# Fitting a nanobody to a proline-rich edge of RidA

Proline is an awkward thing to bind. Its backbone has no NH to donate a hydrogen bond, and its side chain offers only a small nonpolar ring. The site considered here, on the enamine deaminase RidA (YjgF/YER057c/UK114 family) from Actinomycetota, is a short strand flanked by proline-rich loops, so a binder had to accommodate both polar backbone and greasy rings.

Target sequence: MEPADLPPSPHTLVNPPELGPTPGFSHAVVPAPGRAVHLAGQIASGPGGTLVARDLPDQFGVALDNVVTALRACGGAPEHLVSLTIYTTDVPGYRSAAREIGRAYRARLGRHYPAMALLGVTDLFEPGALVELVGAAVIPDSGPGGTSA

Starting nanobody: DVQLVESGGGLVQAGGSLRVSCAASGRTLSNYAVGWFRQAPGKEREFVAAILFRIGITYYADSVKGRFTISRDSAKNTVYLQMNSLKPEDTAVYYCAAYSAGNASNYGKEEDYDYWGQGTQVTVSS

Modelled complex:
Amino acid sequence: MEPADLPPSPHTLVNPPELGPTPGFSHAVVPAPGRAVHLAGQIASGPGGTLVARDLPDQFGVALDNVVTALRACGGAPEHLVSLTIYTTDVPGYRSAAREIGRAYRARLGRHYPAMALLGVTDLFEPGALVELVGAAVIPDSGPGGTSA
Amino acid sequence: DVQLVESGGGLVQAGGSLRVSCAASGRTLSNYAVGWFRQAPGKEREFVAAILFRIGITYYADSVKGRFTISRDSAKNTVYLQMNSLKPEDTAVYYCAAYSAGNASNYGKEEDYDYWGQGTQVTVSS
Repeated sequence: MEPADLPPSPHTLVNPPELGPTPGFSHAVVPAPGRAVHLAGQIASGPGGTLVARDLPDQFGVALDNVVTALRACGGAPEHLVSLTIYTTDVPGYRSAAREIGRAYRARLGRHYPAMALLGVTDLFEPGALVELVGAAVIPDSGPGGTSA
Repeated sequence: DVQLVESGGGLVQAGGSLRVSCAASGRTLSNYAVGWFRQAPGKEREFVAAILFRIGITYYADSVKGRFTISRDSAKNTVYLQMNSLKPEDTAVYYCAAYSAGNASNYGKEEDYDYWGQGTQVTVSS
């Protein structure tokens, strides 16, 4: 999969040097004025509502596709994400697959790094789900004479 | 693309003040971080100050804190650096630079800045 070529986010990514380097996330995001979008948690479910992937990197990719699909249904785009929280039942597996997950991430979000956390949980509601993604976005306002079409 | 033009450099006595300006064209700075860097003869270029244009958050190198103030004027699409209590060691070419604030960039690292002005000379005499 090739990395997505997204425009820069309309939001401001804030990374204080006091908090150290940010490989693959931002410490804070200050949104542009716009409409807030709160996205439900997404797992690797297909159109019929059943899991369509087995291993963690493939589940991550499908779950992220579902996040983007939900956001696009609101008129948003991936660079509008302000936060993305990653819940997994398998933190060691996530670490071991970091390169594959990173490729799946970049294929959908390119170099857009919202405020992010990765947390281990005992279980996820759907049997067999290894990862669940919870996003939030702000779709920026279109102003008079702006660059949006 | 944004084009940056610095102005306001010159000769000033130690202890004096000078304001340099960075005017932008091509695009509004509203989605950019703007930084000032300086390079003294024979030295590496170093970070001075930065501002996240839309939200007004500012950052300063330790060597200039309390003496320099970065600010913006949205109507003029311009960033200013007010330099007070100038010392001979402040003598340098001052460069304005910008990067898109929607990139995961470090405001203190010159390699993260995509657009640069030509520089303006500031000379502080003893």

Residues are numbered sequentially along each chain, with no antibody numbering scheme. All structures and binding outcomes here were computed, not measured. In each round, a script made changes to the incumbent, the best design so far.

## Round 1: L52G

The binder's Leu52, in CDR2, rested against the target's Thr12. Put simply, L52G was predicted to make this binder stick less tightly. The variant could not be placed on the target with confidence. Glycine removes the side chain and loosens the backbone, and either could have cost CDR2 its footing. Leucine stayed.

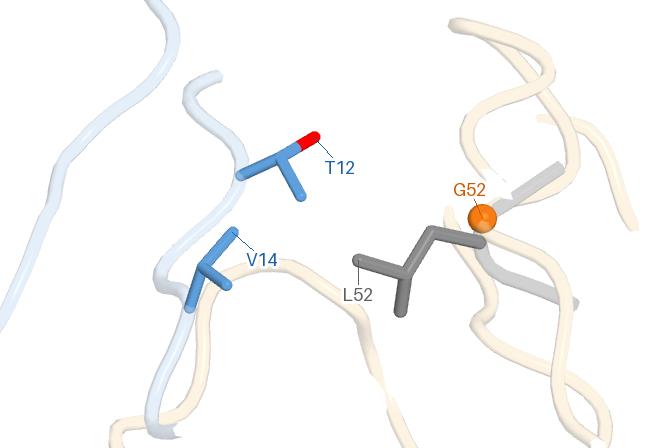
L52G near the target's Thr12 and Val14, with the old side chain in gray, the new one in orange and target residues in blue. Here and below, any dashes link polar atoms that lie close in one sampled model; only those that persist from model to model count as bonds in the text.

## Round 2: Y59L

Tyr59, also in the binder's CDR2, only grazed the target's Val14. The computed call for Y59L was that binding was flat. Leucine reached the target's Pro17 while the binder's Tyr107 lost it, which suggests an even trade. The incumbent stood.

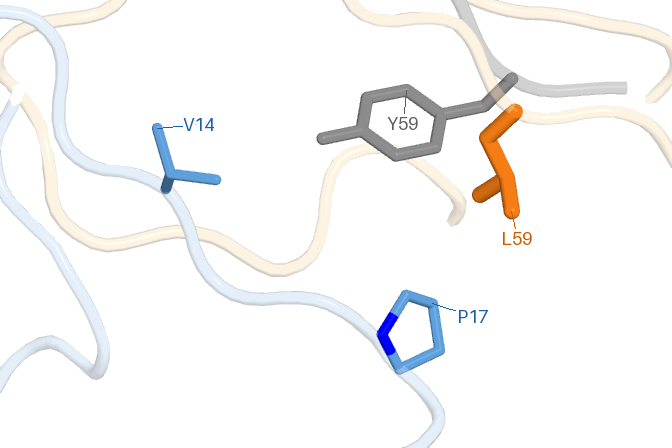
Y59L with the target's Val14 and Pro17.

## Round 3: S100H/Y107M

In the binder's CDR3, Ser100 lay against the target's Pro8 and Tyr107 against its Pro17. With S100H/Y107M, the binder appeared in the model to bind more tightly, and it became the incumbent.

His100 stayed on Pro8. Met107 spread over the target's Val14, Pro16 and Pro17 and formed a backbone hydrogen bond with its Asn15. The binder's framework Phe47 reached Pro17, Tyr59 reached Pro16, and Gly102 paired with the backbone of the target's Ser9, although CDR2 lost some packing. Flexible methionine may have let the loop settle closer, but the two changes cannot be credited separately.

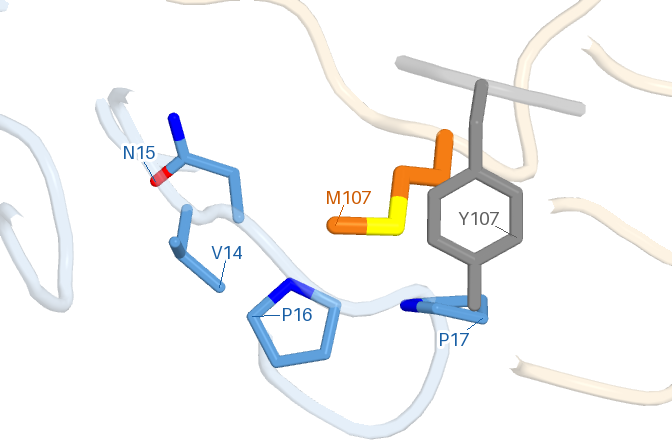
Y107M with the target's Val14, Asn15, Pro16 and Pro17.

## Round 4: A104H

The binder's Ala104, in CDR3, touched the target's Tyr113. The A104H variant's predicted engagement likely remained steady. Histidine kept that contact, packed and hydrogen-bonded with the target's Thr22, and bonded to the backbone of Thr22 and Phe25. Those bonds may only have repaid the cost of stripping water from polar groups. Alanine was retained.

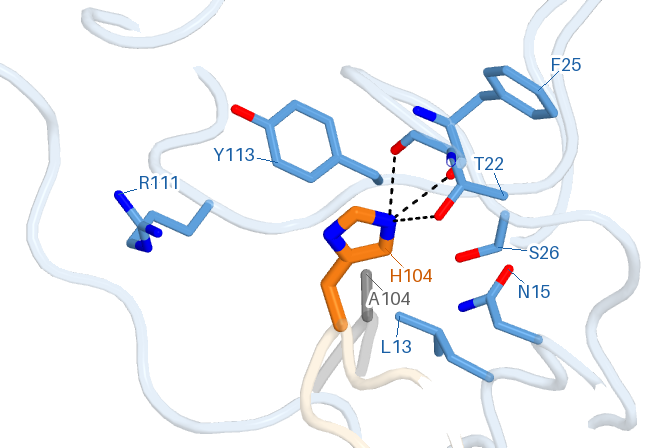
A104H among target residues including Thr22, Phe25 and Tyr113.

## Round 5: G102D

The binder's Gly102 paired backbone to backbone with the target's Ser9. In short, G102D was predicted to make the binder stick far less tightly, and it was dropped. Aspartate pressed against the target's Pro8 and Ser9 and still bonded to the Ser9 backbone, but the binder's Ala101 lost the target's Thr12, and Met107 lost Pro16. A charged side chain in such close quarters probably disturbed the loop.

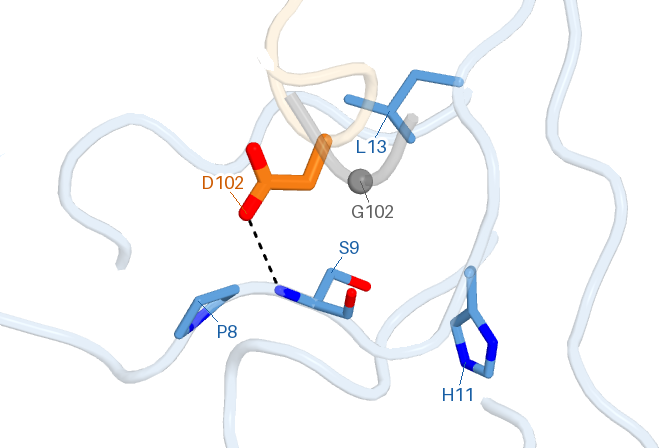
G102D with the target's Pro8, Ser9, His11 and Leu13.

## Round 6: N31H/G102E/N103Q

The binder's Asn31, in CDR1, brushed the target's Thr147. In CDR3, Gly102 held the Ser9 backbone, and Asn103 lightly touched the target's Pro8 and Leu13. For N31H/G102E/N103Q, predicted binding was sharply down. No reliable bound arrangement emerged, and the set was discarded. Another acid at position 102 was a plausible culprit, though this round could not isolate it.

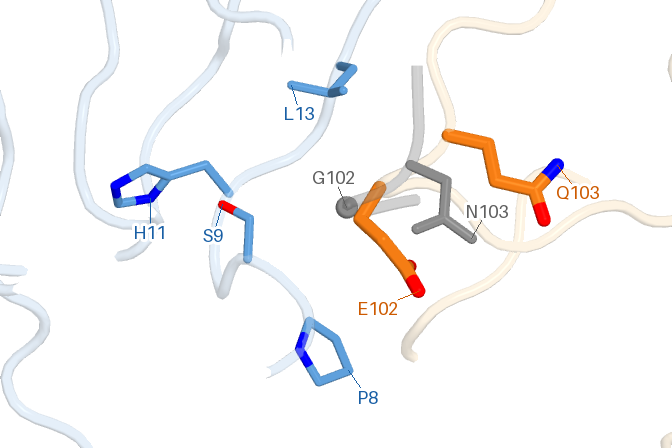
G102E and N103Q with the target's Pro8, Ser9, His11 and Leu13.

## Round 7: H100S/S105Y/M107Y

The binder's His100 sat on the target's Pro8, Ser105 skimmed Asn15, and Met107 covered Val14, Pro16 and Pro17 while bonding to the Asn15 backbone. With H100S/S105Y/M107Y, the modelled binder appeared to bind much less tightly, so the incumbent stood.

Ser100 kept Pro8, and the Tyr105 backbone bonded to Asn15. Tyr107 touched Pro16 and Pro17 but lost Val14 and the backbone bond, and the contacts that Phe47, Tyr59 and Gly102 had gained in round 3 vanished. Undoing that round's changes probably explained much of the loss, though Tyr105 may have contributed.

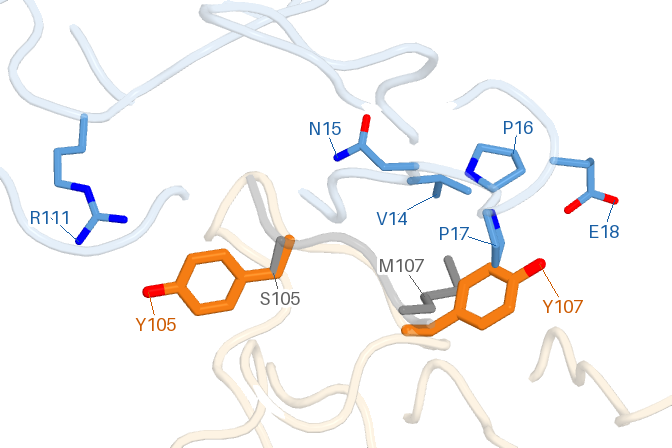
M107Y and S105Y beside the target's stretch from Val14 to Glu18.

## Round 8: N106H

The binder's Asn106, in CDR3, made only glancing contact with the target's Asn15, Pro16, Pro17 and Leu19. The N106H variant's engagement likely intensified, according to the prediction, and it became the incumbent.

Histidine nestled against Asn15 and Pro17 and hydrogen-bonded to the backbone of Pro16 and Leu19. The binder's Lys109 also reached the target's Pro21, while Ala101 lost Thr12 and Met107 lost Pro16. An imidazole plausibly suited this loop because it offers both a flat face for proline and nitrogens for backbone bonding.

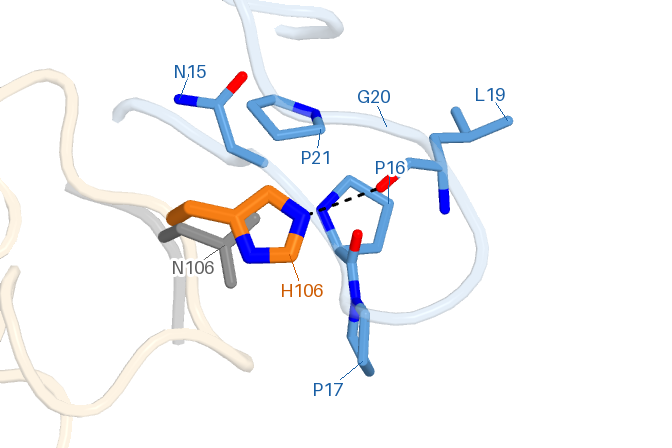
N106H with target residues including Asn15, Pro16, Pro17 and Leu19.

## Round 9: A104H

The binder's Ala104 still touched the target's Tyr113, now with His106 nearby. Put simply, A104H was this time expected to make the binder stick less tightly, and alanine stayed.

His104 again bonded to the target's Thr22 and Phe25, and also touched Ser26. His106, however, traded its bonds to Pro16 and Leu19 for Thr22, and Lys109 lost Pro21. Despite small packing gains elsewhere, the histidines seemed to compete for the same loop, which would explain why a once neutral change now carried a cost.

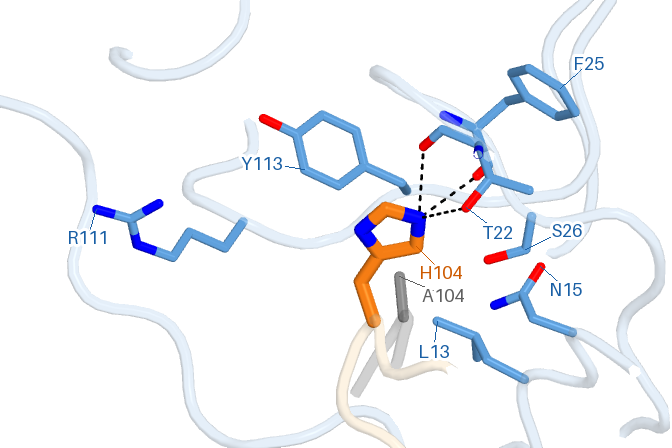
A104H among target residues including Thr22, Phe25, Ser26 and Tyr113.

## Round 10: M107L/G108D

The binder's Met107 bonded to the backbone of the target's Asn15 and leaned on Pro17, which Gly108 just grazed. The computed call for M107L/G108D was that binding was far down, and the pair was rejected.

Leu107 retained only a faint touch on Asn15. Asp108 moved onto Pro17, Phe47 lost it, and His106 again gave up Pro16 and Leu19 for Thr22. Either leucine's branching or a charge against proline could have shifted the loop.

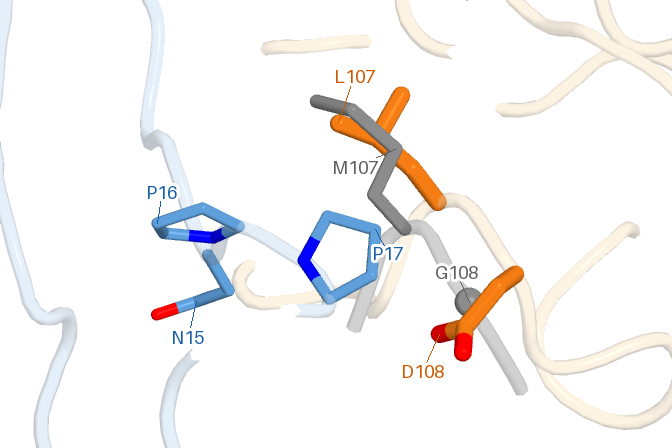
M107L and G108D with the target's Asn15, Pro16 and Pro17.

## Round 11: K109L

The binder's Lys109, in CDR3, lay against the target's Pro21. With K109L, the binder appeared to bind more tightly in the prediction, and leucine was carried forward. The contact was unchanged, so the reason may be chemical: leucine can cover a nonpolar ring without bringing a charge along.

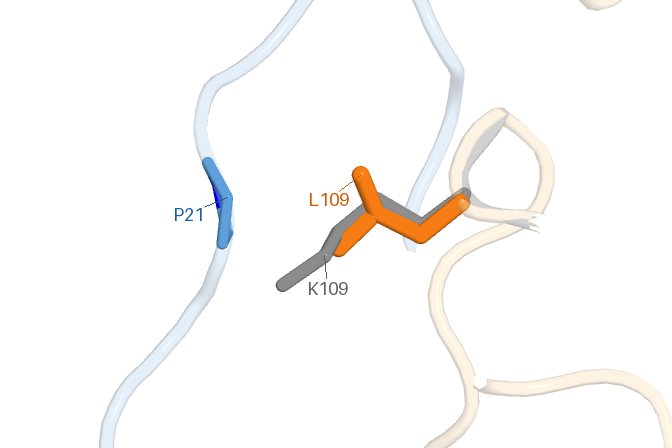
K109L with the target's Pro21.

## Round 12: L52W/Y59A/L109F

The binder's Leu52 touched the target's Thr12, Tyr59 covered Pro16 and Pro17, and Leu109 met Pro21. The L52W/Y59A/L109F variant's predicted engagement likely faded severely. The model found no convincing placement, and the incumbent stood. Tryptophan might have crowded the strand, alanine uncovered the prolines, or phenylalanine fitted poorly, but their effects could not be separated.

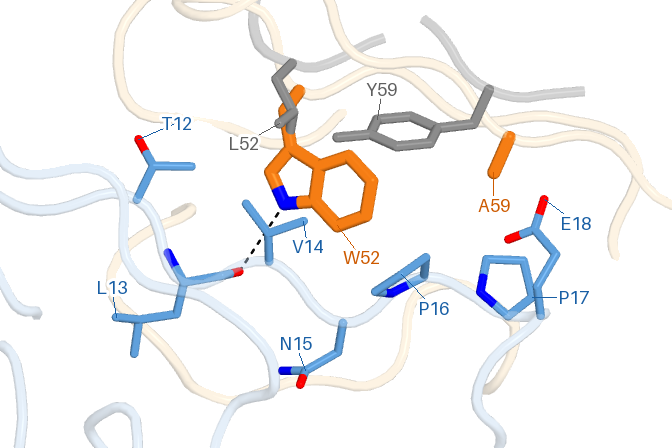
L52W and Y59A along the target's stretch from Thr12 to Glu18.

## Round 13: L52I/I55L/S105K

In the binder's CDR2, Leu52 touched the target's Thr12 and Ile55 its Val30. In CDR3, the Ser105 backbone by now bonded to the target's Asn15. Simply put, L52I/I55L/S105K was predicted to make the binder stick more tightly, and it became the incumbent.

Ile52 kept Thr12, Leu55 spanned Thr12 and Val30, and Lys105 preserved the backbone bond, while the binder's Arg54 lost its hydrogen bond to Thr12. The reshaped aliphatic pair may have fitted the strands better, though no change was tested alone.

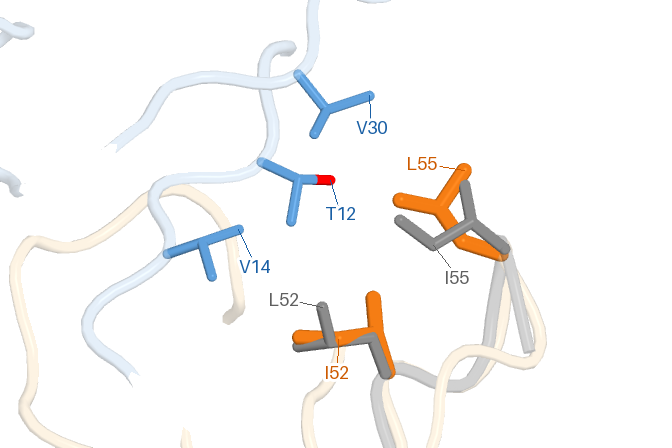
I55L and L52I with the target's Thr12, Val14 and Val30.

## Round 14: G102E

The binder's Gly102 was still paired with the target's Ser9. For G102E alone, computed binding was steeply down, so glycine stayed. Glutamate lay against the target's Pro8 and Ser9 without the backbone bond, while His100 lost Pro8 and His106 lost its packing against Asn15. As with aspartate, bulk, charge or the loss of glycine's flexibility could have been responsible.

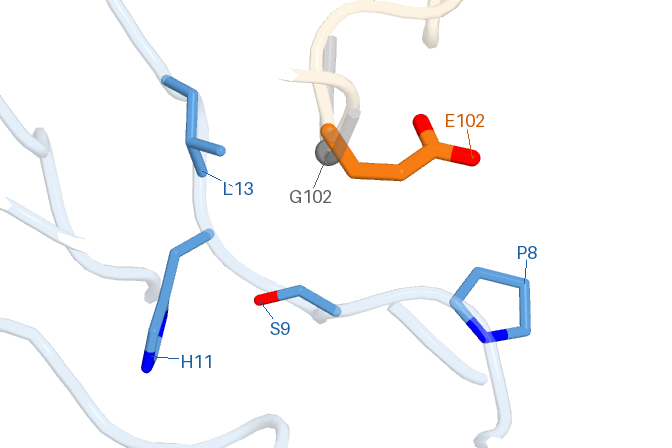
G102E with the target's Pro8, Ser9, His11 and Leu13.

## Round 15: A101H/K105T

The binder's Ala101 paired with the backbone of the target's Leu13, and the Lys105 backbone bonded to Asn15. With A101H/K105T, the modelled binder appeared to bind less tightly, and neither change was kept. His101 preserved the pairing and added contact with the target's Thr12, but Thr105 only brushed Asn15. The lost bond may have mattered, although histidine could share the blame.

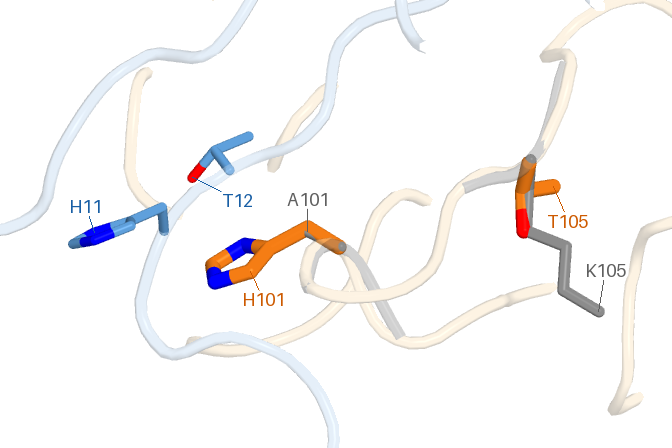
A101H and K105T, with the target's His11 and Thr12 drawn.

## Round 16: A101V

The binder's Ala101 again started out paired with the target's Leu13. The A101V variant's computed engagement likely held steady, leaving the incumbent in place. Valine kept the pairing and touched the target's Thr12, and Arg54 regained its bond there. The contacts do not explain why those additions brought no benefit.

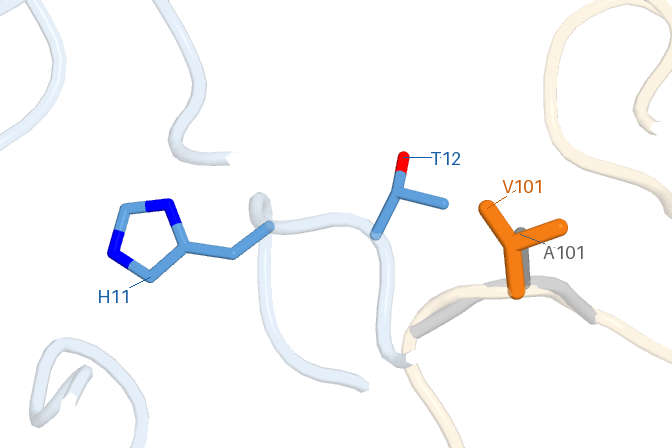
A101V with the target's His11 and Thr12.

## The resulting design

The best design was the incumbent from round 13, carrying L52I/I55L/S100H/S105K/N106H/Y107M/K109L. It was predicted to bind far better than the starting nanobody, with a confidently modelled interface.

Its sequence: DVQLVESGGGLVQAGGSLRVSCAASGRTLSNYAVGWFRQAPGKEREFVAAIIFRLGITYYADSVKGRFTISRDSAKNTVYLQMNSLKPEDTAVYYCAAYHAGNAKHMGLEEDYDYWGQGTQVTVSS

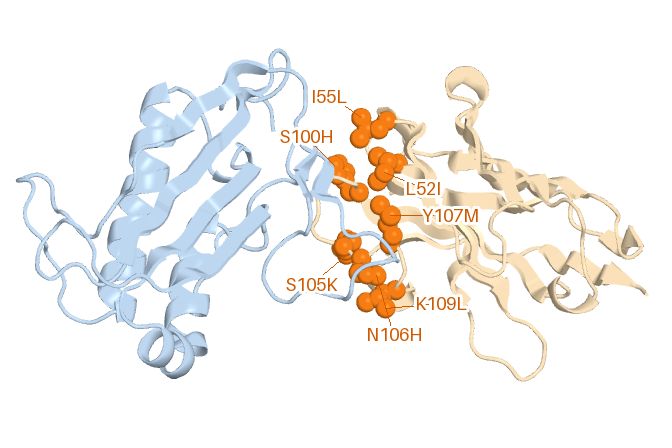
The whole final complex, with the target in pale blue, the binder in pale orange and side chains that differ from the start as orange spheres.

## What this target wants from a binder

The predictions favored a CDR3 that follows the target's main chain, with the binder's Gly102, Ala101 and Met107 pairing with the backbone of the target's Ser9, Leu13 and Asn15, and the Lys105 backbone also bonding to Asn15. Position 102 did best as glycine, while position 101 accepted alanine or valine.

Around that backbone, they favored rings and nonpolar side chains over the target's prolines: His100 on Pro8, Phe47, Tyr59 and Met107 around Pro16 and Pro17, and Leu109 on Pro21. His106 combined packing with bonds to the loop's backbone. Medium-sized aliphatic residues at binder positions 52 and 55 suited the target's Thr12 and Val30, and alanine at 104 sufficed for its Tyr113.

The predictions argued against acids at 102, glycine at 52, and histidine at 104 alongside His106. Replacing Met107 also fared badly, though only ever in combination with other changes. Extra contacts did not pay when they displaced the hydrogen bonds already holding CDR3 to the target.